Q: This site on response regulator rcp1, from Gammaproteobacteria, mixes charged and polar side chains with hydrophobic ones, mostly on helices and loops. How does a nanobody pack against such a surface while satisfying its polar groups?

The target is: MSKKLSVLIVEDDDVSAESITRSLRKVAPDIEIIHAEEGKTAIEILEKTHPDKVIKSPFLVLLDLNMPVMNGFEFLEYIRDSKNLQDTVIFILTTSNDDTDRSRAYANNVAGYMVKSEVGPQFAKLTTLLSAYRSAVELNS

The starting nanobody is: QLQLVESGGGLVQAGGSMRLSCAASRNTNFGSMGWHRQAPGKQRELVAKIGYITIYYADSVKGRFTISRDNTKNTVYLQMNSLKVEDTAVYYCAAIDGDTWDEYWGQGTQVTVSS

Co-folded model of the target and the binder:
Amino acid sequence: MSKKLSVLIVEDDDVSAESITRSLRKVAPDIEIIHAEEGKTAIEILEKTHPDKVIKSPFLVLLDLNMPVMNGFEFLEYIRDSKNLQDTVIFILTTSNDDTDRSRAYANNVAGYMVKSEVGPQFAKLTTLLSAYRSAVELNS
Amino acid sequence: QLQLVESGGGLVQAGGSMRLSCAASRNTNFGSMGWHRQAPGKQRELVAKIGYITIYYADSVKGRFTISRDNTKNTVYLQMNSLKVEDTAVYYCAAIDGDTWDEYWGQGTQVTVSS
């Protein structure tokens, strides 16, 4: 029996989000995926104030750093300052291969940092990671 | 156990104002608090929700209703202005525990708007 896990994708590019979703569902057809197009929408979902989008525990976040309006660092720092959300499991999945960005993300206690160009065709390294994570890790609910 | 207690309902003329309050019986770290309503013969609908930084309003109440919370009193408020007859409903307080995700509901308070 596979463990239930939901994934919140925080990504402004609908094409990227759909591609990630398709790749994840190939390895976990029953996985629940919610897409937030910007950081504010993601916060609405996480605070349970969004009218239509609901994410169920346990969950993790896949976060793109490069977003308009509220960039990924603004989102990350906001979450880490929140008493209710500060322990949220966040993986970075971004185009940025900048050492400064990676250091800043880890200073905000991300679970991992993945560069989109380095995760392989069809996000193979990401799907391998999340499949293993889902089966091996007890998430805080 | 944890209880949510609504107050402030009653009868009001169209165009008038009313303030609803909902207090939690103990100090709980709520991730969100809000109000739903159920008019006669209709399904319950979400009116407004407030998180720590986010606020949602249904389109039918935007500009007329204001939700706020006072975390020191574990209380959420709904200020209803420019009331219409169609706002007549039983209003229910709801809150979600920020740590456990448990959902709590009040008993409801009647709001009646007369023409």

A: Comparing mutants helps answer that. All structures and binding effects here are computed, not measured, and may be mistaken. Mutations are in the binder, and numbering runs sequentially along each chain, without an antibody scheme.

Q: Suppose Tyr56→Met is introduced in CDR2. What happens to binding?

A: Predicted binding decreases. Tyr56 rests against target Pro51, whereas the mutant cannot be placed reliably. A flat ring probably suits proline better than a flexible chain does.

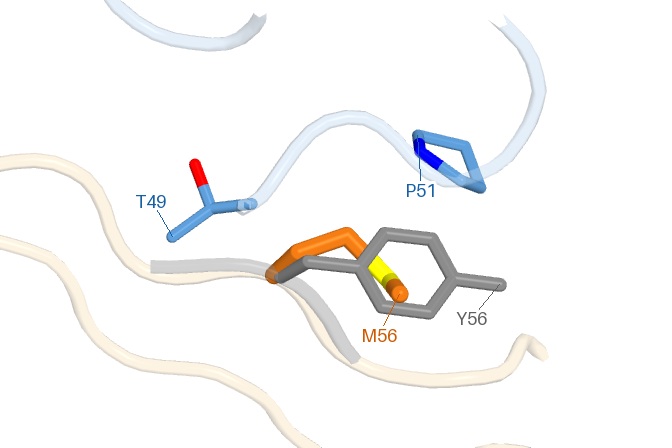
Tyr56→Met overlaid on the earlier pose near target Thr49 and Pro51, with the old side chain gray, the new orange and target residues blue. Dashes in these pictures mark polar contacts in a single prediction; a bond that most other predictions lack is treated as absent in the text.

Q: Would Ile53→Leu in CDR2 help or hurt?

A: Hurt, the predictions say. Ile53 nestles against target Ile43 and Tyr78, its backbone hydrogen-bonding to target Glu47. The mutant's pose is uncertain, but isoleucine's branching may fit better.

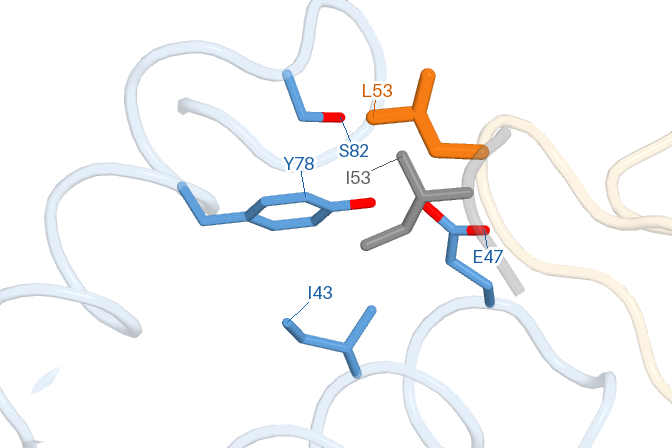
Ile53→Leu near target Ile43, Glu47 and Tyr78.

Q: Which way does affinity move with Tyr52→His in CDR2?

A: Upward, as modelled, making this the current lead. Histidine keeps the backbone hydrogen bond to target Glu47 and the bond to target Asn84, but gives up tyrosine's packing against both. Binder Asn29 also loses its bond to that asparagine, so the contacts don't explain the gain.

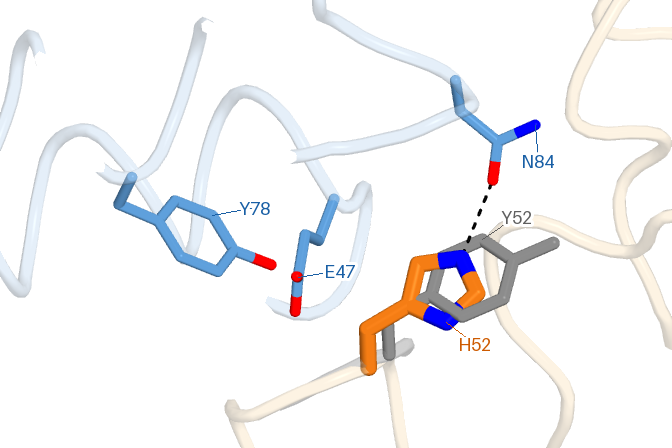
Tyr52→His near target Glu47, Tyr78 and Asn84.

Q: What happens with Phe30→Leu in CDR1?

A: Binding is expected to decrease. Phe30 only grazes target Asn84, and the mutant has no dependable pose. The ring might support its own loop.

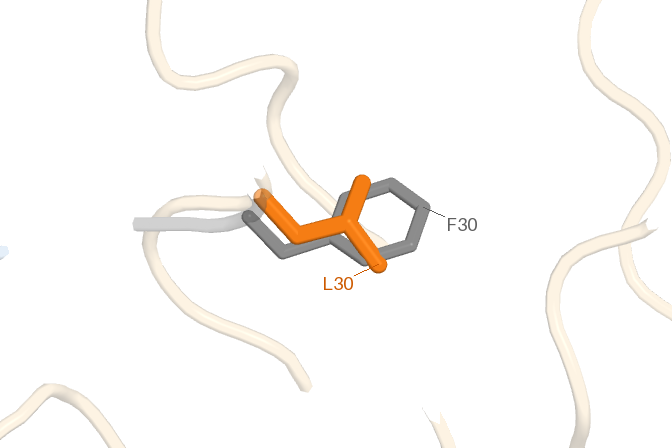
Phe30→Leu, with no target residue close enough to draw.

Q: Does Gly51→Tyr in CDR2 help or hurt?

A: It is predicted to hurt badly, leaving the pose unresolved. Gly51 lightly touches target Glu47 and Thr49, where there is probably no room for a ring.

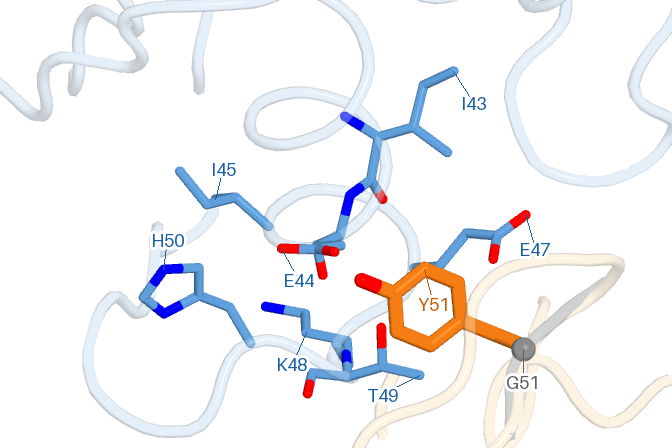
Gly51→Tyr overlaid on the earlier pose near target Glu47, Lys48 and Thr49.

Q: Where does affinity go with Asn29→Asp in CDR1?

A: Sharply upward in the prediction, and the mutation joins His52 in the current lead. Asn29 only brushes target Lys83 and Asn84, while aspartate hydrogen-bonds to the latter. Binder Trp101 also gains packing against target Ser57. The negative charge plausibly suits the nearby lysine.

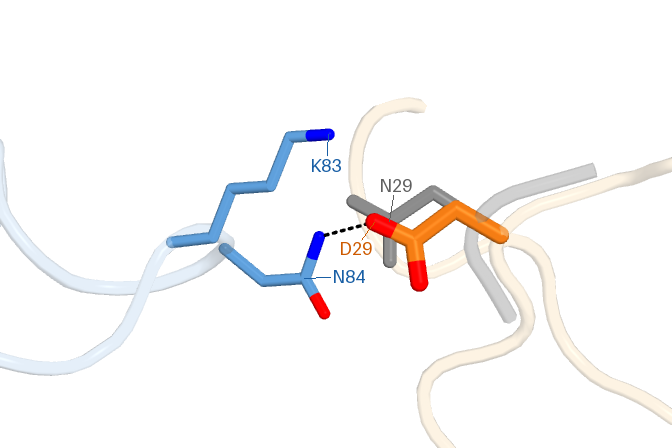
Asn29→Asp near target Lys83 and Asn84.

Q: Suppose His52→Tyr is introduced now. What happens?

A: Computed binding decreases greatly. Tyrosine regains its packing on target Glu47 and Asn84, but binder Ser32 and Asp99 lose their respective hydrogen bonds to those residues. The larger ring may nudge neighboring loops.

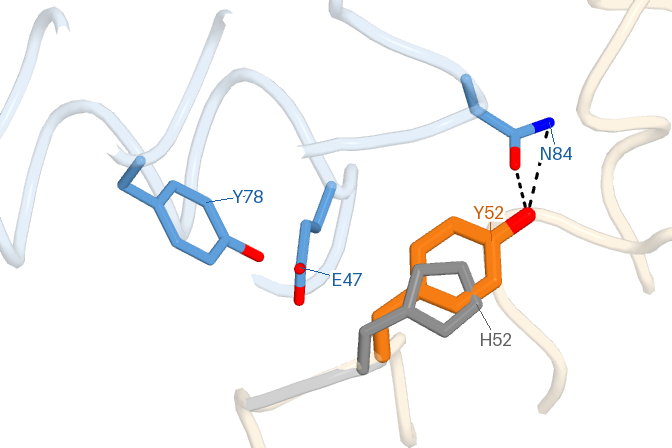
His52→Tyr near target Glu47, Tyr78 and Asn84.

Q: Would Ser32→Asn in CDR1 help or hurt?

A: Hurt considerably, as modelled. Serine hydrogen-bonds to the backbone of target Glu47. Asparagine keeps that, bonds to the backbone of target Lys48 and packs against it. However, binder Leu46 loses target Pro51, and binder Trp101 loses target Ser57 and Phe59. The local gain seems to cost fit elsewhere.

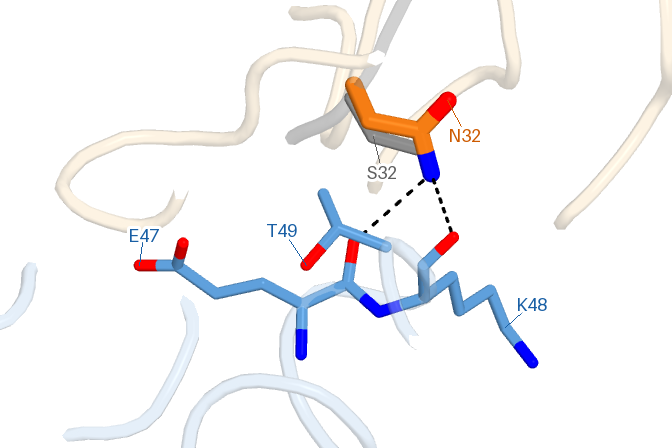
Ser32→Asn near target Glu47, Lys48 and Thr49.

Q: Which way does Ile53→Leu move affinity in the current lead?

A: Steeply downward, by prediction. Leucine keeps isoleucine's contacts with target Ile43, Glu47 and Tyr78, while binder Trp101 loses its packing on target Ser57. That hardly explains so large a drop.

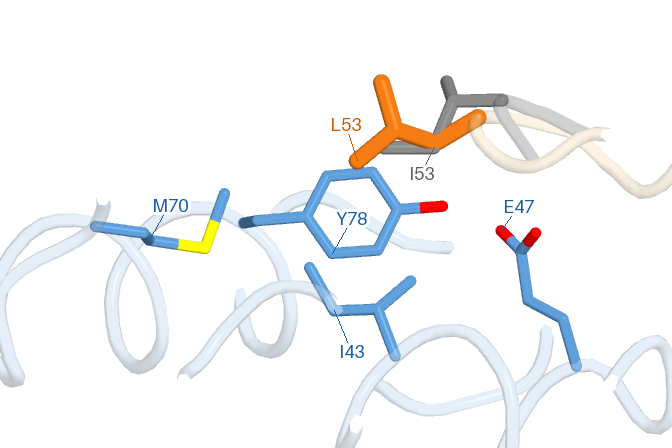
Ile53→Leu near target Ile43, Glu47, Met70 and Tyr78.

Q: What happens to binding with Ser32→Glu?

A: Predicted binding falls a long way, and no trustworthy pose emerges. Where serine bonds to the backbone of target Glu47, a longer, negative side chain may meet crowding and repulsion.

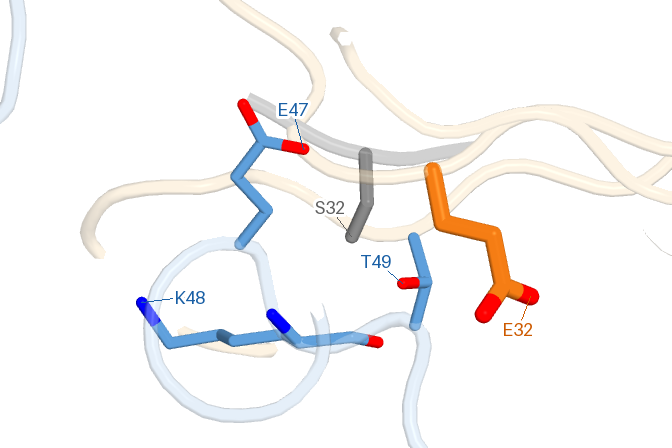
Ser32→Glu near target Glu47, Lys48 and Thr49.

Q: Does Ser32→Gly help or hurt?

A: It is expected to hurt greatly, with the binder's placement uncertain. Glycine lacks the hydroxyl that can bond to target Glu47, suggesting that smallness alone is insufficient.

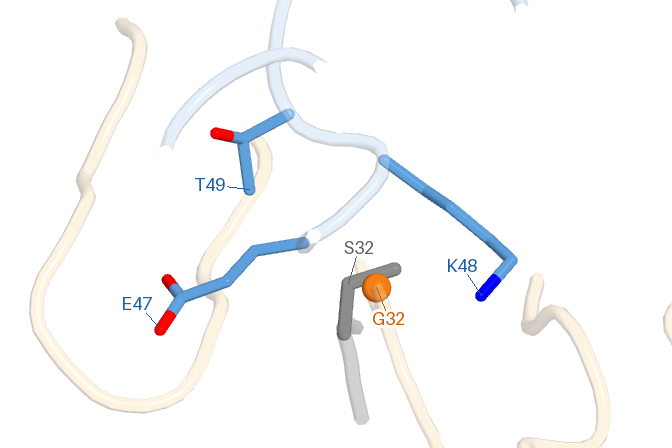
Ser32→Gly near target Glu47, Lys48 and Thr49.

Q: Where does Asp29→Gly take affinity?

A: Far downward, as computed. Both this position and binder His52 lose their hydrogen bonds to target Asn84, and binder Trp101 loses target Ile55 and Lys56. Binder Phe30 now packs against that asparagine and binder Ser32 bonds to the backbone of target Lys48, apparently without compensating.

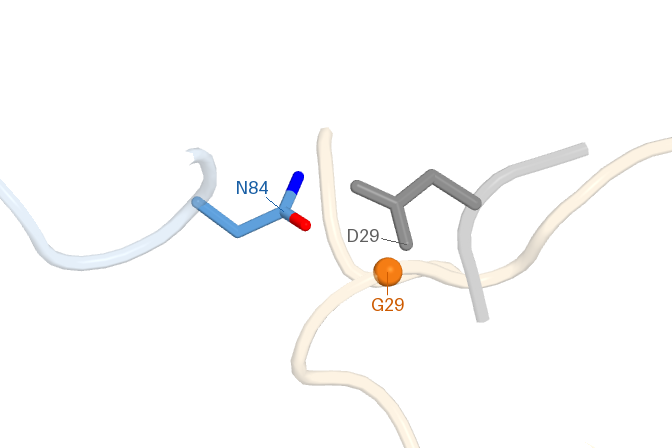
Asp29→Gly near target Asn84, with the old binder overlaid on the new pose.

Q: Suppose Ile50→Phe goes into CDR2. What happens?

A: Modelled binding decreases sharply, with no reliable pose. Ile50 scarcely meets target Thr49, so the bulkier ring may instead disturb the nanobody's own packing.

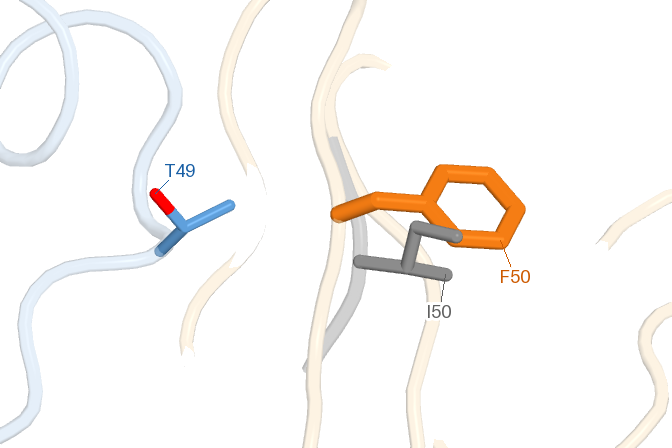
Ile50→Phe near target Thr49.

Q: Would Thr54→Lys in CDR2 help or hurt?

A: Hurt severely, the predictions say. Thr54 lies against target Ile43, Glu44 and Glu47 and hydrogen-bonds to target Glu47 and Thr49. The mutant sits differently, with lysine contacting target Asp14 and forming a salt bridge with target Glu37. The long side chain probably cannot fit threonine's niche.

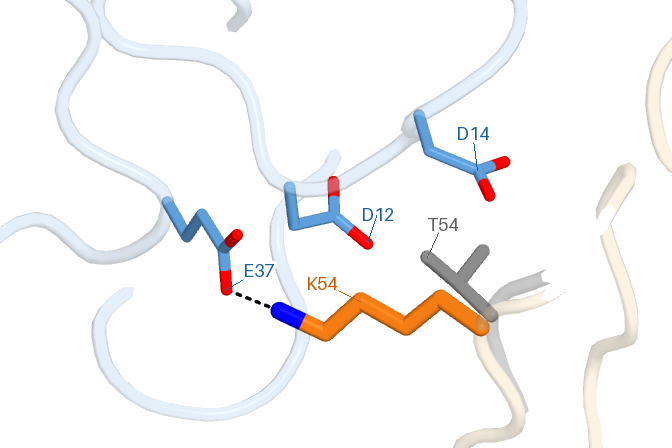
Thr54→Lys near target Asp12, Asp14 and Glu37, with the old binder overlaid on the new pose.

Q: Which way does affinity move with Asp99→Arg in CDR3?

A: Upward, by prediction, so the current lead takes this mutation too. Aspartate's hydrogen bond to target Asn84 gives way to a glancing contact, and binder His52 also loses its bond there. The contacts leave this improvement unexplained.

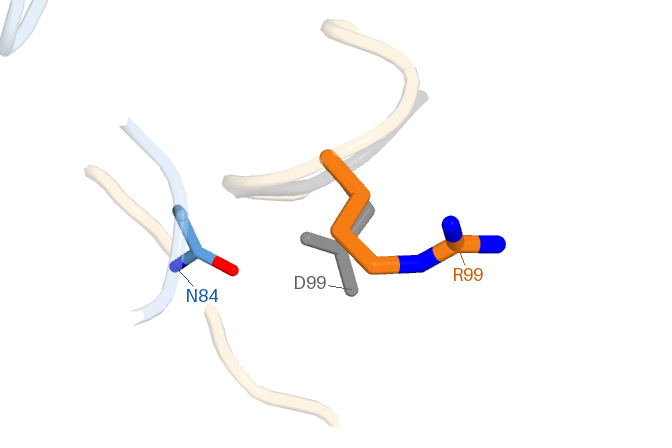
Asp99→Arg near target Asn84.

Q: What happens with Trp101→Gln in CDR3?

A: Predicted binding decreases. Tryptophan spreads across target Lys48, Ile55, Lys56, Ser57 and Phe59. Of these, glutamine packs only against Lys48 and hydrogen-bonds to Ser57, which seems a poor exchange for a broad ring.

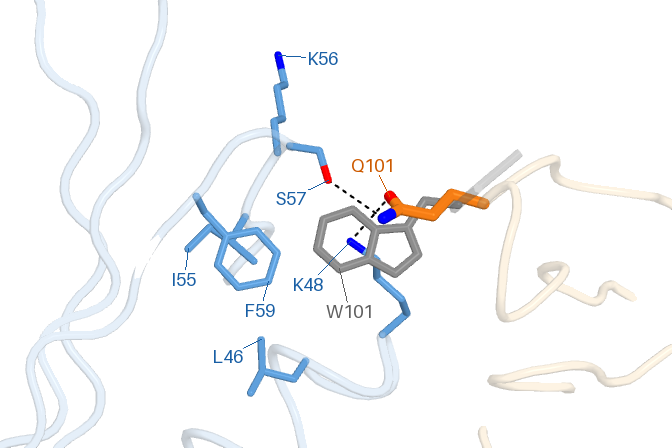
Trp101→Gln near target Lys48, Ile55, Lys56, Ser57 and Phe59.

Q: Does Thr54→Val help or hurt?

A: It is computed to hurt greatly, and no convincing pose remains. Valine has nearly threonine's shape but no hydroxyl, which suggests that the side-chain hydrogen bonds to target Glu47 and Thr49 matter.

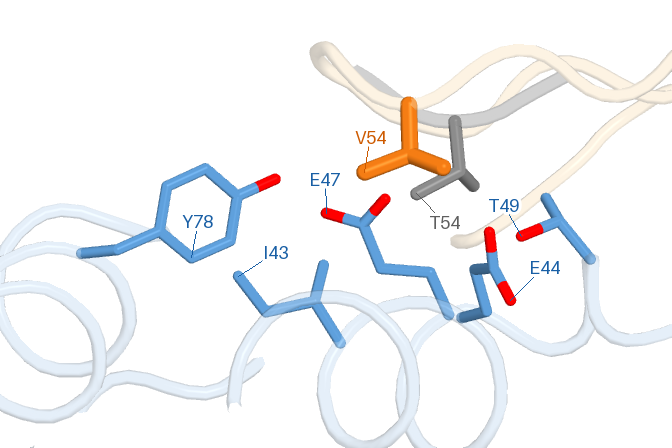
Thr54→Val near target Ile43, Glu44, Glu47 and Thr49.

Q: Which design comes out best overall?

A: Asn29→Asp + Tyr52→His + Asp99→Arg, which has a confidently modelled interface and is predicted to bind far better than the start.

Its sequence is: QLQLVESGGGLVQAGGSMRLSCAASRNTDFGSMGWHRQAPGKQRELVAKIGHITIYYADSVKGRFTISRDNTKNTVYLQMNSLKVEDTAVYYCAAIDGRTWDEYWGQGTQVTVSS

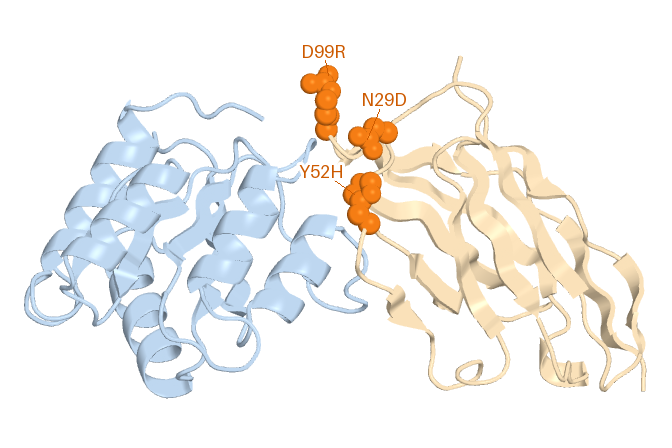
The final complex, with the target pale blue, the binder pale orange and side chains that differ from the start as orange spheres.

Q: What does this target want from a binder?

A: The predictions favor a closely fitted CDR2, with the backbone of binder residues 52 to 54 bonded to target Glu47. Binder Ile53 supplies a branched hydrophobic group against target Ile43 and Tyr78, and binder Thr54 a compact hydroxyl for target Glu47 and Thr49. Histidine is preferred to tyrosine at binder position 52.

Around that core, they favor the binder's small, polar Ser32 against the target backbone, its acidic Asp29 at target Asn84, its aromatic Tyr56 on target Pro51, and its broad Trp101 spanning target Lys48 and Phe59. Arginine is preferred to aspartate at binder position 99, for unclear reasons.

They argue against added bulk at binder positions 32, 50, 51 and 54, leucine at 53, stripping the hydroxyls at 32 and 54, and removing the rings at 30, 56 and 101. An extra local contact need not improve predicted binding, especially when the rest of the interface loosens.